Biochemist: The target is a short-chain dehydrogenase from Sphingomonadales: MADFGRVDCVFANSGASPRYNSAFEMPTEHWYEFQKTALDGAFFTLREGARLMKERIEAGDQSGGSLVACGSLSLFQGLPGKMEYAASKAAVAAAIRCLAIELAPLGIRANVVAPGLIMTPMMGEGARADAVAAHFAPTIPMKRTGYPADFEGIGAYLCSDASSFMTGETVTIDGGYMVRP

The starting design is a 75-residue minibinder: MKSLKDLPVVPFPDSGGTTITIFSFSKDTTPESFKKFALELAKRIEKESGKPVKIPSLKEYKRDGTTFYVATLEL

Structure prediction before any mutation:
Amino acid sequence: MADFGRVDCVFANSGASPRYNSAFEMPTEHWYEFQKTALDGAFFTLREGARLMKERIEAGDQSGGSLVACGSLSLFQGLPGKMEYAASKAAVAAAIRCLAIELAPLGIRANVVAPGLIMTPMMGEGARADAVAAHFAPTIPMKRTGYPADFEGIGAYLCSDASSFMTGETVTIDGGYMVRP
Amino acid sequence: MKSLKDLPVVPFPDSGGTTITIFSFSKDTTPESFKKFALELAKRIEKESGKPVKIPSLKEYKRDGTTFYVATLEL
């Protein structure tokens, strides 16, 4: 198979950082402000991206499309002290499943990539980043943290016709973390 | 599976804030039509969110005989 079809793709990642360790100490206003960035931002992106794809398909200017949202392992498992983050990631995954069903007749697919621990600039730099990686690596079956480069292949797959029968799915990329005994 | 290594690599966003990456691999996409899509998407997200949306990056890539476009939006 020499050629994969290409589709227009929107990849949504809203990475607002949680702040409070206890649900009981979280101010109600923090909850609202967090969800405005994390949940509403992702939702507006996915919906308006889908709307534009739909308009172009109906006009005959485009065939199909792909929506990808960045999830988290916290959409599957609890994350004490980060409830607002876990809730937003789970809500986005649910929205993706709804979009997958509604948009399937248009050939628009919708999927989630759920990262494990990934070293990004947000995690710090230099010695601090090295210390974080060294702390967590032993807990991961592959014995290293992930990096943005670990997601380039899944991104290419989800945004191309190679994944033409895949919609409504969530794919974990976590070095085996979730499947630990 | 081997055919996946011939696909254009889709960058994973590396920002800690709210970022949006859009891609076009369609044969019919031009630099002008892609920019129009990105600007219209940004405009619509601004309207719904009430927050400004920036487009810090919009680039053309050529990999393995394929041309594709990537834009990053931020809110």

Where do they meet?

Structural biologist: The binder's first strand pairs with the target strand running through C9, F11 and N13. Its first helix lies along the target's F44 to E55, and its N-terminal loop reaches target P148, F151 and A156. The structures and binding outcomes here are all computed, not measured.

Biochemist: In the binder, I22 touches target V10, F37 meets target L52 and R56, and R44 touches target E48 and L52 and forms a salt bridge with E55. Is binding lost with I22L/F37D/R44I?

Structural biologist: Yes, predicted binding declines sharply. L22 keeps its contact, but D37 only grazes target L52, and I44 retains just target E48. Losing both hydrophobic cover and a salt bridge probably hurts, though the mutations aren't separated.

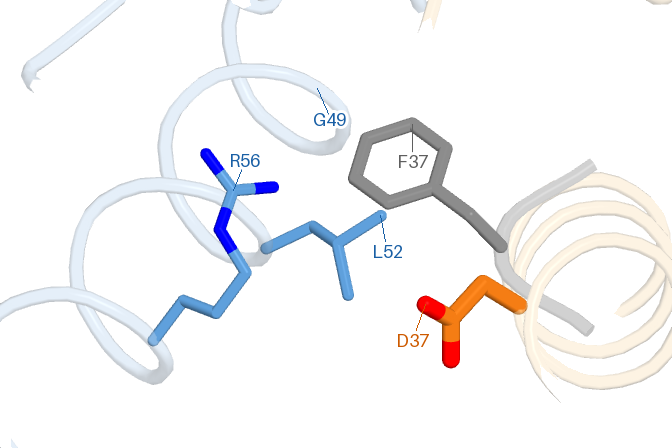
F37D near target G49, L52 and R56, with the old side chain gray, the new one orange and target residues blue. Only one of the repeated predictions is pictured each time, with dashes for its possible hydrogen bonds; a bond that most other predictions lack is treated as absent in the text.

Biochemist: Binder G16 skims target G15 and A16, strand residue I20 rests on target T45, and helix residue E40 on target L52. What is the impact of G16A/I20L/E40F?

Structural biologist: Predicted binding strength decreases. The binder shifts, with L20 against target S14 and G41, F40 against target F4 and E48, and A16 brushing target M122. The reshaped side chains may not fit the original arrangement.

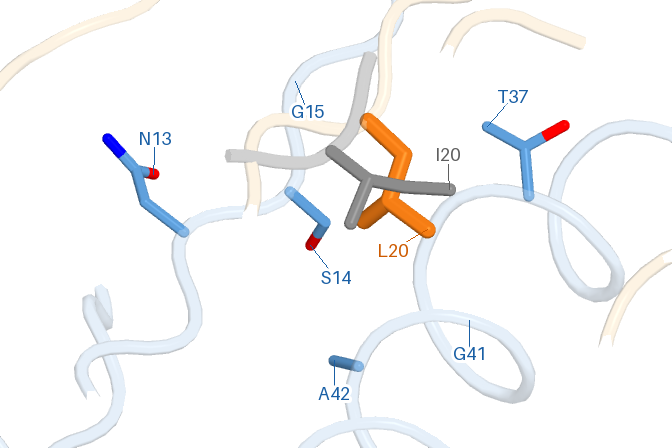
I20L near target S14, G41 and A42, with the old binder laid onto the new pose.

Biochemist: The binder's terminal L75 just reaches target G41. Does L75A give the target a stronger partner than the current lead?

Structural biologist: No, an equivalent one in the model. A75 has no steady contact, and binder K51 loses its hydrogen bond to target T37, so both interactions seem dispensable.

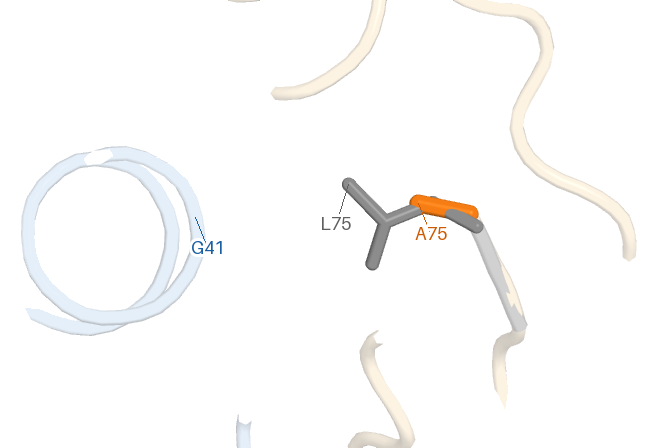
L75A beside target G41.

Biochemist: Binder loop residue G17 makes a backbone hydrogen bond with target G15. Would G17K be a step backward?

Structural biologist: No, the prediction is more like standing still. Lysine keeps that bond, which needs no particular side chain.

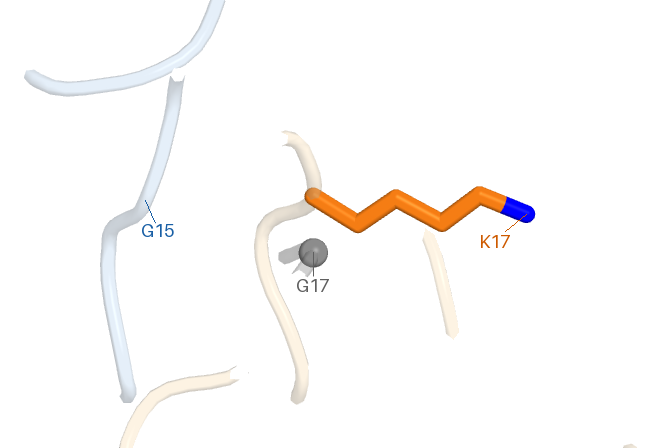
G17K beside target G15.

Biochemist: In the binder's loops, P8 has no steady partner and S26 grazes target R6 and D8. Its helix residue L41 touches target E48 and L52. Does P8A/S26Y/L41F do anything to binding?

Structural biologist: Yes, it greatly weakens predicted binding. A8 stays free, Y26 hydrogen-bonds to target D61, and F41 adds target V10, T45 and G49. Yet binder V9 and P13 lose contacts, so the added rings may disturb the fit elsewhere.

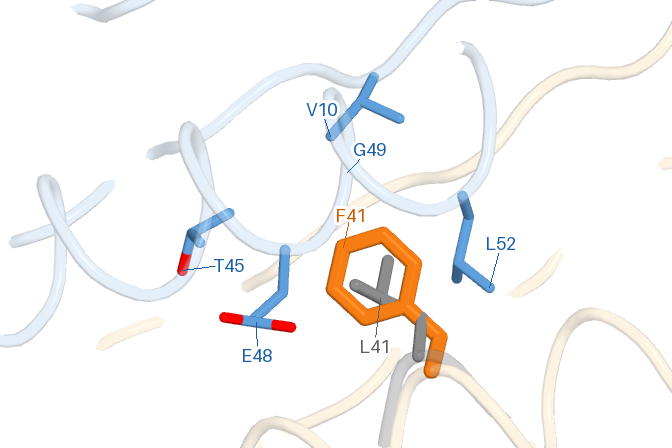
L41F among target V10, T45, E48, G49 and L52.

Biochemist: Binder V9 touches target E152, F12 sits against target P115, P148 and F151, and L75 skims target G41. Is binding lost with V9L/F12E/L75Q?

Structural biologist: No, it's predicted to be preserved. E12 gives up the ring's contacts and makes a backbone hydrogen bond to target N13, while Q75 is free. L9 reaches target F11 and G155, which may compensate.

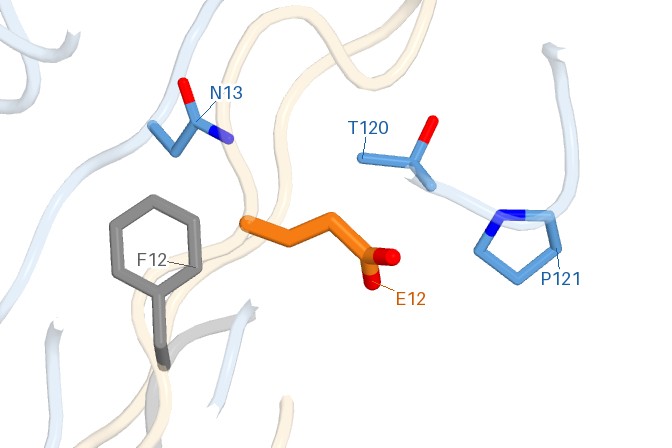
F12E near target N13, T120 and P121, with the old binder laid onto the new pose.

Biochemist: Binder G16 lies near target G15 and A16. F23 pairs its backbone with target C9 and touches C9 and C159, while F25 meets target R6. How does G16N/F23R/F25Y affect binding strength?

Structural biologist: It's unaffected in the model. R23 keeps only the backbone bond, Y25 makes glancing contacts, and N16 hydrogen-bonds to target S17. The strand pairing may matter more than the ring at 23.

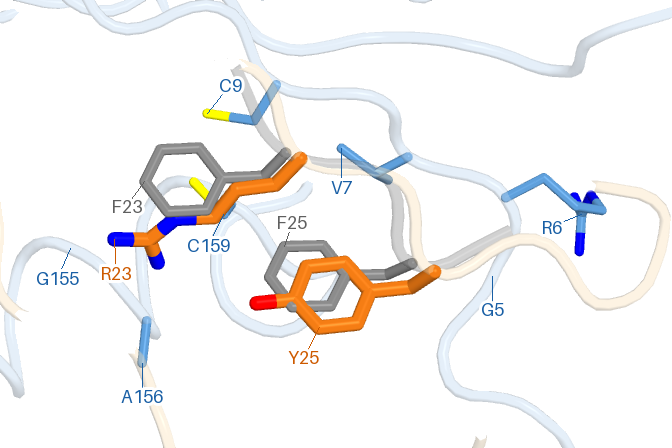
F23R and F25Y near target R6, C9 and C159.

Biochemist: The binder's V10, in its N-terminal loop, rests on target G155. Does V10A make a stronger partner?

Structural biologist: No, a comparable one is predicted. Alanine has no steady contact, suggesting that the valine contributes little here.

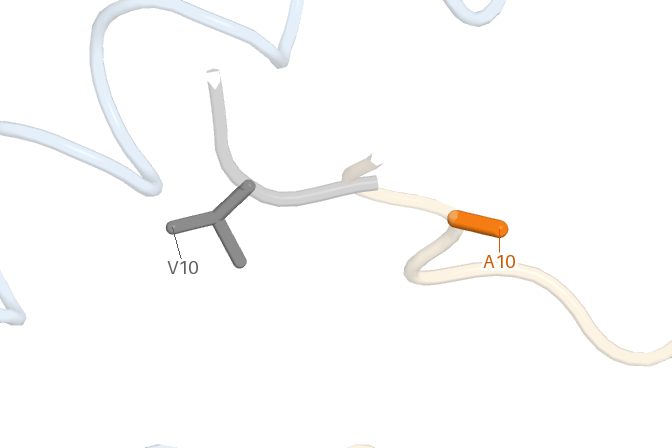
V10A, with the old binder laid onto the new pose and no target residue close enough to draw.

Biochemist: Binder K2 has no steady partner, G17 bonds to target G15, and F37 lies on target L52 and R56. Would K2R/G17K/F37L be a step backward?

Structural biologist: No, a predicted step forward, and it becomes the current lead. The binder shifts, placing L37 against target G5 and R6 and adding contacts from binder T18, I20 and I22. R2 and K17 only brush the target. The smaller hydrophobe at 37 may allow this reseating, but no mutant isolates it.

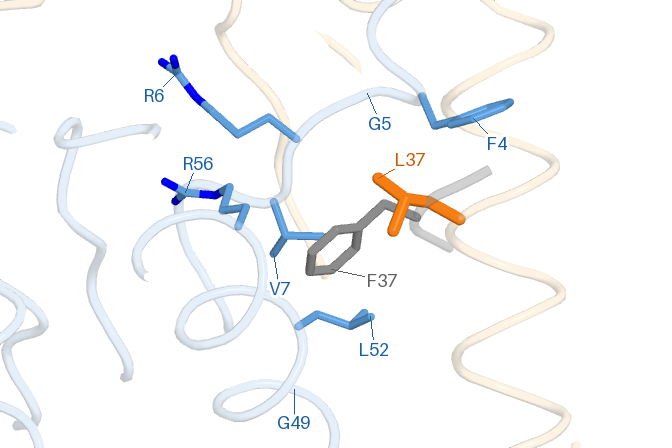
F37L near target G5, R6, L52 and R56.

Biochemist: Now binder F23 touches target C9 and F11, S33 meets target F4, and binder E48 touches target F44 and forms a salt bridge with R47, close to the target's own E48. Does F23I/S33E/E48S do anything?

Structural biologist: Not really, it's predicted to be neutral. I23 keeps the contacts and strand pairing, E33 grazes target D3 and G5, and S48 hydrogen-bonds to target R47 and E48. Relieving charge repulsion may offset the lost salt bridge.

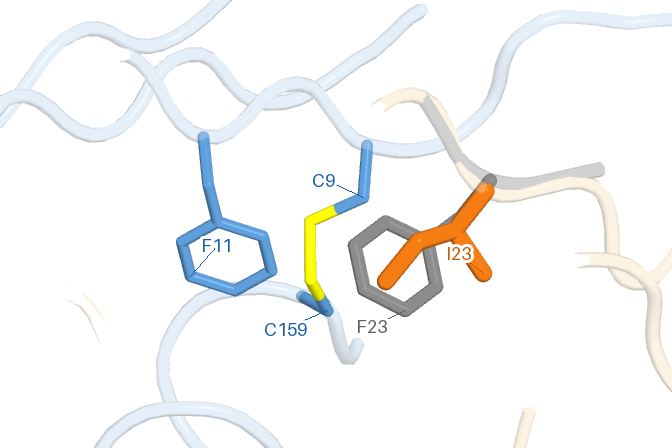
F23I near target C9, F11 and C159.

Biochemist: In the current lead, strand residue I20 touches target V10 and T45. Is binding lost with I20A?

Structural biologist: No, predicted binding improves, making this the current lead. Alanine keeps only target T45, but binder P13, D14 and T18 gain contacts with target F11, N13 and T37, respectively. A small side chain probably lets the strand and preceding loop settle closer.

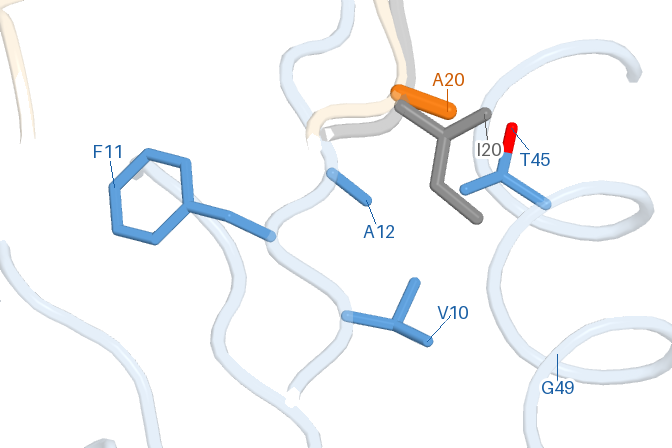
I20A near target V10, A12 and T45.

Biochemist: Binder D14 makes a backbone bond to target N13. T18 bonds to target G15 and T37 and touches A38 and G41. S26 lies on target R6 and bonds to D8. What is the impact of D14L/T18D/S26D?

Structural biologist: Computed binding strength is about the same. L14 meets target P148 and F151, D18 hydrogen-bonds to target G15, A16 and T37, and D26 adds a salt bridge to target R6. Lost packing from binder T18 and F12 may cancel these gains.

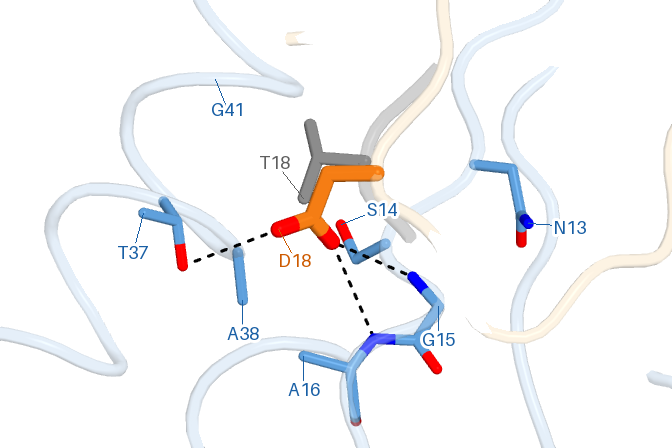
T18D near target G15, A16 and T37.

Biochemist: Binder loop residue L7 leans on target A156. Does L7Y give a stronger partner?

Structural biologist: No, an equivalent one by prediction. Tyrosine meets target S160 instead, apparently an even trade.

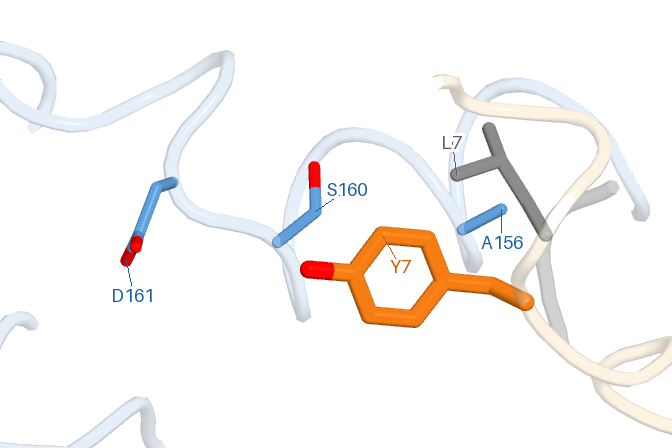
L7Y near target A156, S160 and D161.

Biochemist: Binder L37 currently touches target G5, R6 and V7. Would L37I be a step backward?

Structural biologist: No, the model stands still. Isoleucine contacts target F4, G5, V7 and L52, while binder T29 loses its contacts. Either aliphatic shape seems to suit this patch.

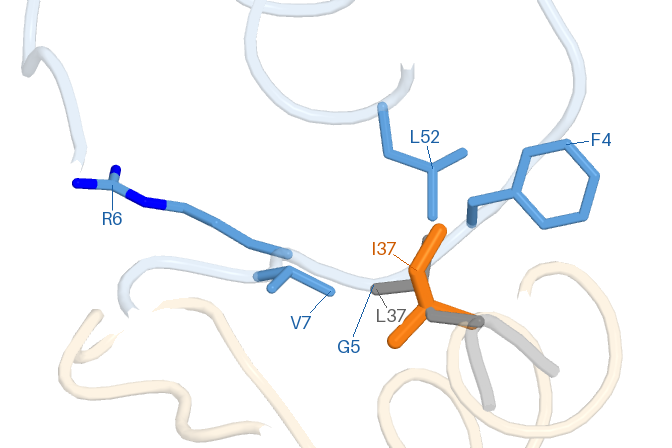
L37I among target F4, G5, V7 and L52.

Biochemist: Binder D14 has that backbone bond to target N13. Does D14L do anything by itself?

Structural biologist: Not really, the prediction is neutral. Leucine settles against target P115, P148 and F151, while binder F12 leaves P115 and I118 for other target residues. The two hydrophobes seem to compete for one patch.

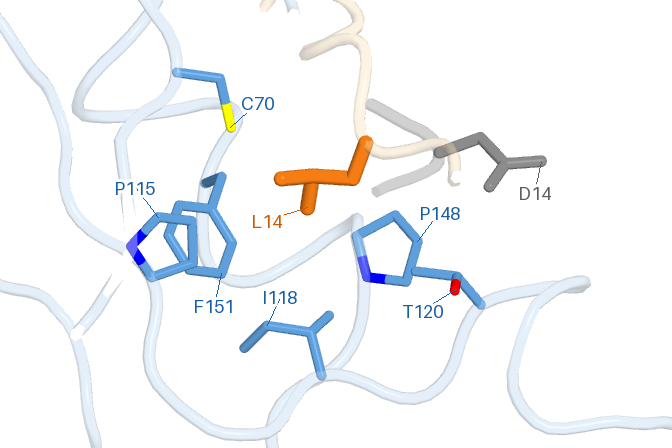
D14L near target P115, P148 and F151, with the old binder laid onto the new pose.

Biochemist: Binder A20 touches target T45. Is binding lost with A20F?

Structural biologist: Yes, predicted binding falls steeply. The ring meets target A12, G41 and T45, and binder I22 loses target V7. With alanine also outdoing isoleucine, the likely cause is crowding between the target's strand and helix.

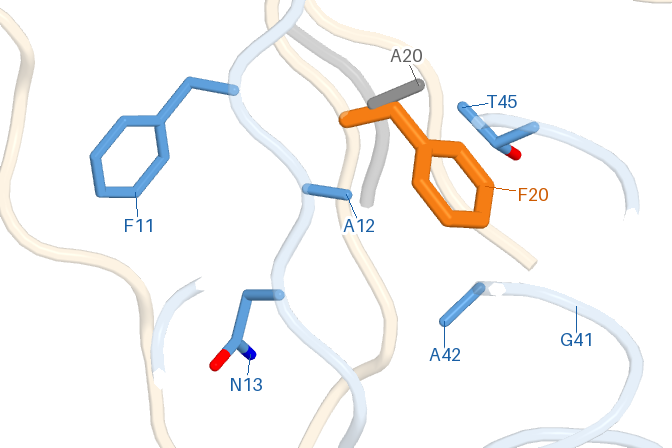
A20F among target A12, G41 and T45.

Biochemist: Binder F23 touches target C9 and pairs with D8 and C9. S26 meets target R6 and D8, and S49 target F44. How does F23V/S26D/S49Q affect binding strength?

Structural biologist: It's expected to be unaffected. All three keep those contacts, and D26 again forms a salt bridge with target R6, with no evident net benefit.

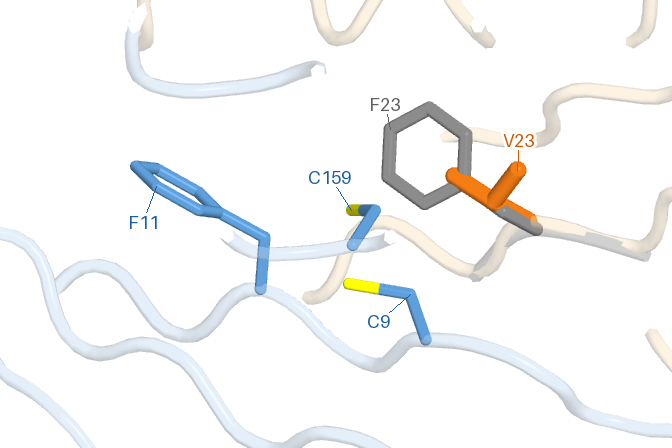
F23V near target C9, F11 and C159.

Biochemist: Starting again from F23, against target C9 and paired with D8 and C9, does F23H make a stronger partner?

Structural biologist: No, a weaker one is predicted. Histidine keeps those contacts, but binder D14 and K17 lose backbone bonds to target N13. The local contacts don't explain this, nor does polarity alone, since the mutant containing R23 holds level.

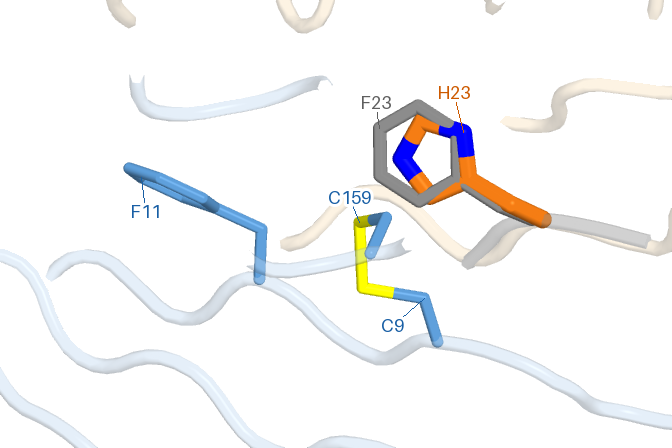
F23H near target C9, F11 and C159.

Biochemist: Which design is best overall?

Structural biologist: The one carrying K2R/G17K/I20A/F37L, with a confidently modelled interface and far better predicted binding than the start: MRSLKDLPVVPFPDSGKTTATIFSFSKDTTPESFKKLALELAKRIEKESGKPVKIPSLKEYKRDGTTFYVATLEL

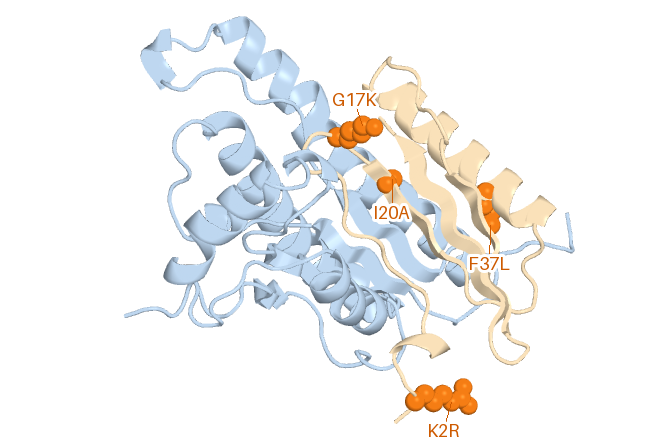
The whole final complex, with the target pale blue, the binder pale orange and side chains that differ from the start as orange spheres.

Biochemist: What does this target want from a binder?

Structural biologist: The predictions favor a strand, binder 19 to 23, paired with the target backbone from D8 to N13. The clearest preference is a small side chain at binder 20, facing target T45: alanine beats isoleucine, and phenylalanine does much worse. At binder 23, phenylalanine serves, and isoleucine or valine is tolerated alongside other mutations.

On the binder's helix, they favor leucine or isoleucine at 37, against the target's N-terminal loop. They also support keeping L41 and R44 over target E48 and L52, with the salt bridge to target E55, although those positions change only in combinations. Binder F12 covers the hydrophobic patch around target P148 and F151, where a second hydrophobe adds no predicted benefit. Binder 7, 10, 17 and 75 tolerate the substitutions tried.

The predictions argue against bulk at binder 20 and histidine at 23 and, less certainly, against aspartate at 37 or aromatic rings at 26 and 41. They reward a close-fitting strand more than extra contacts.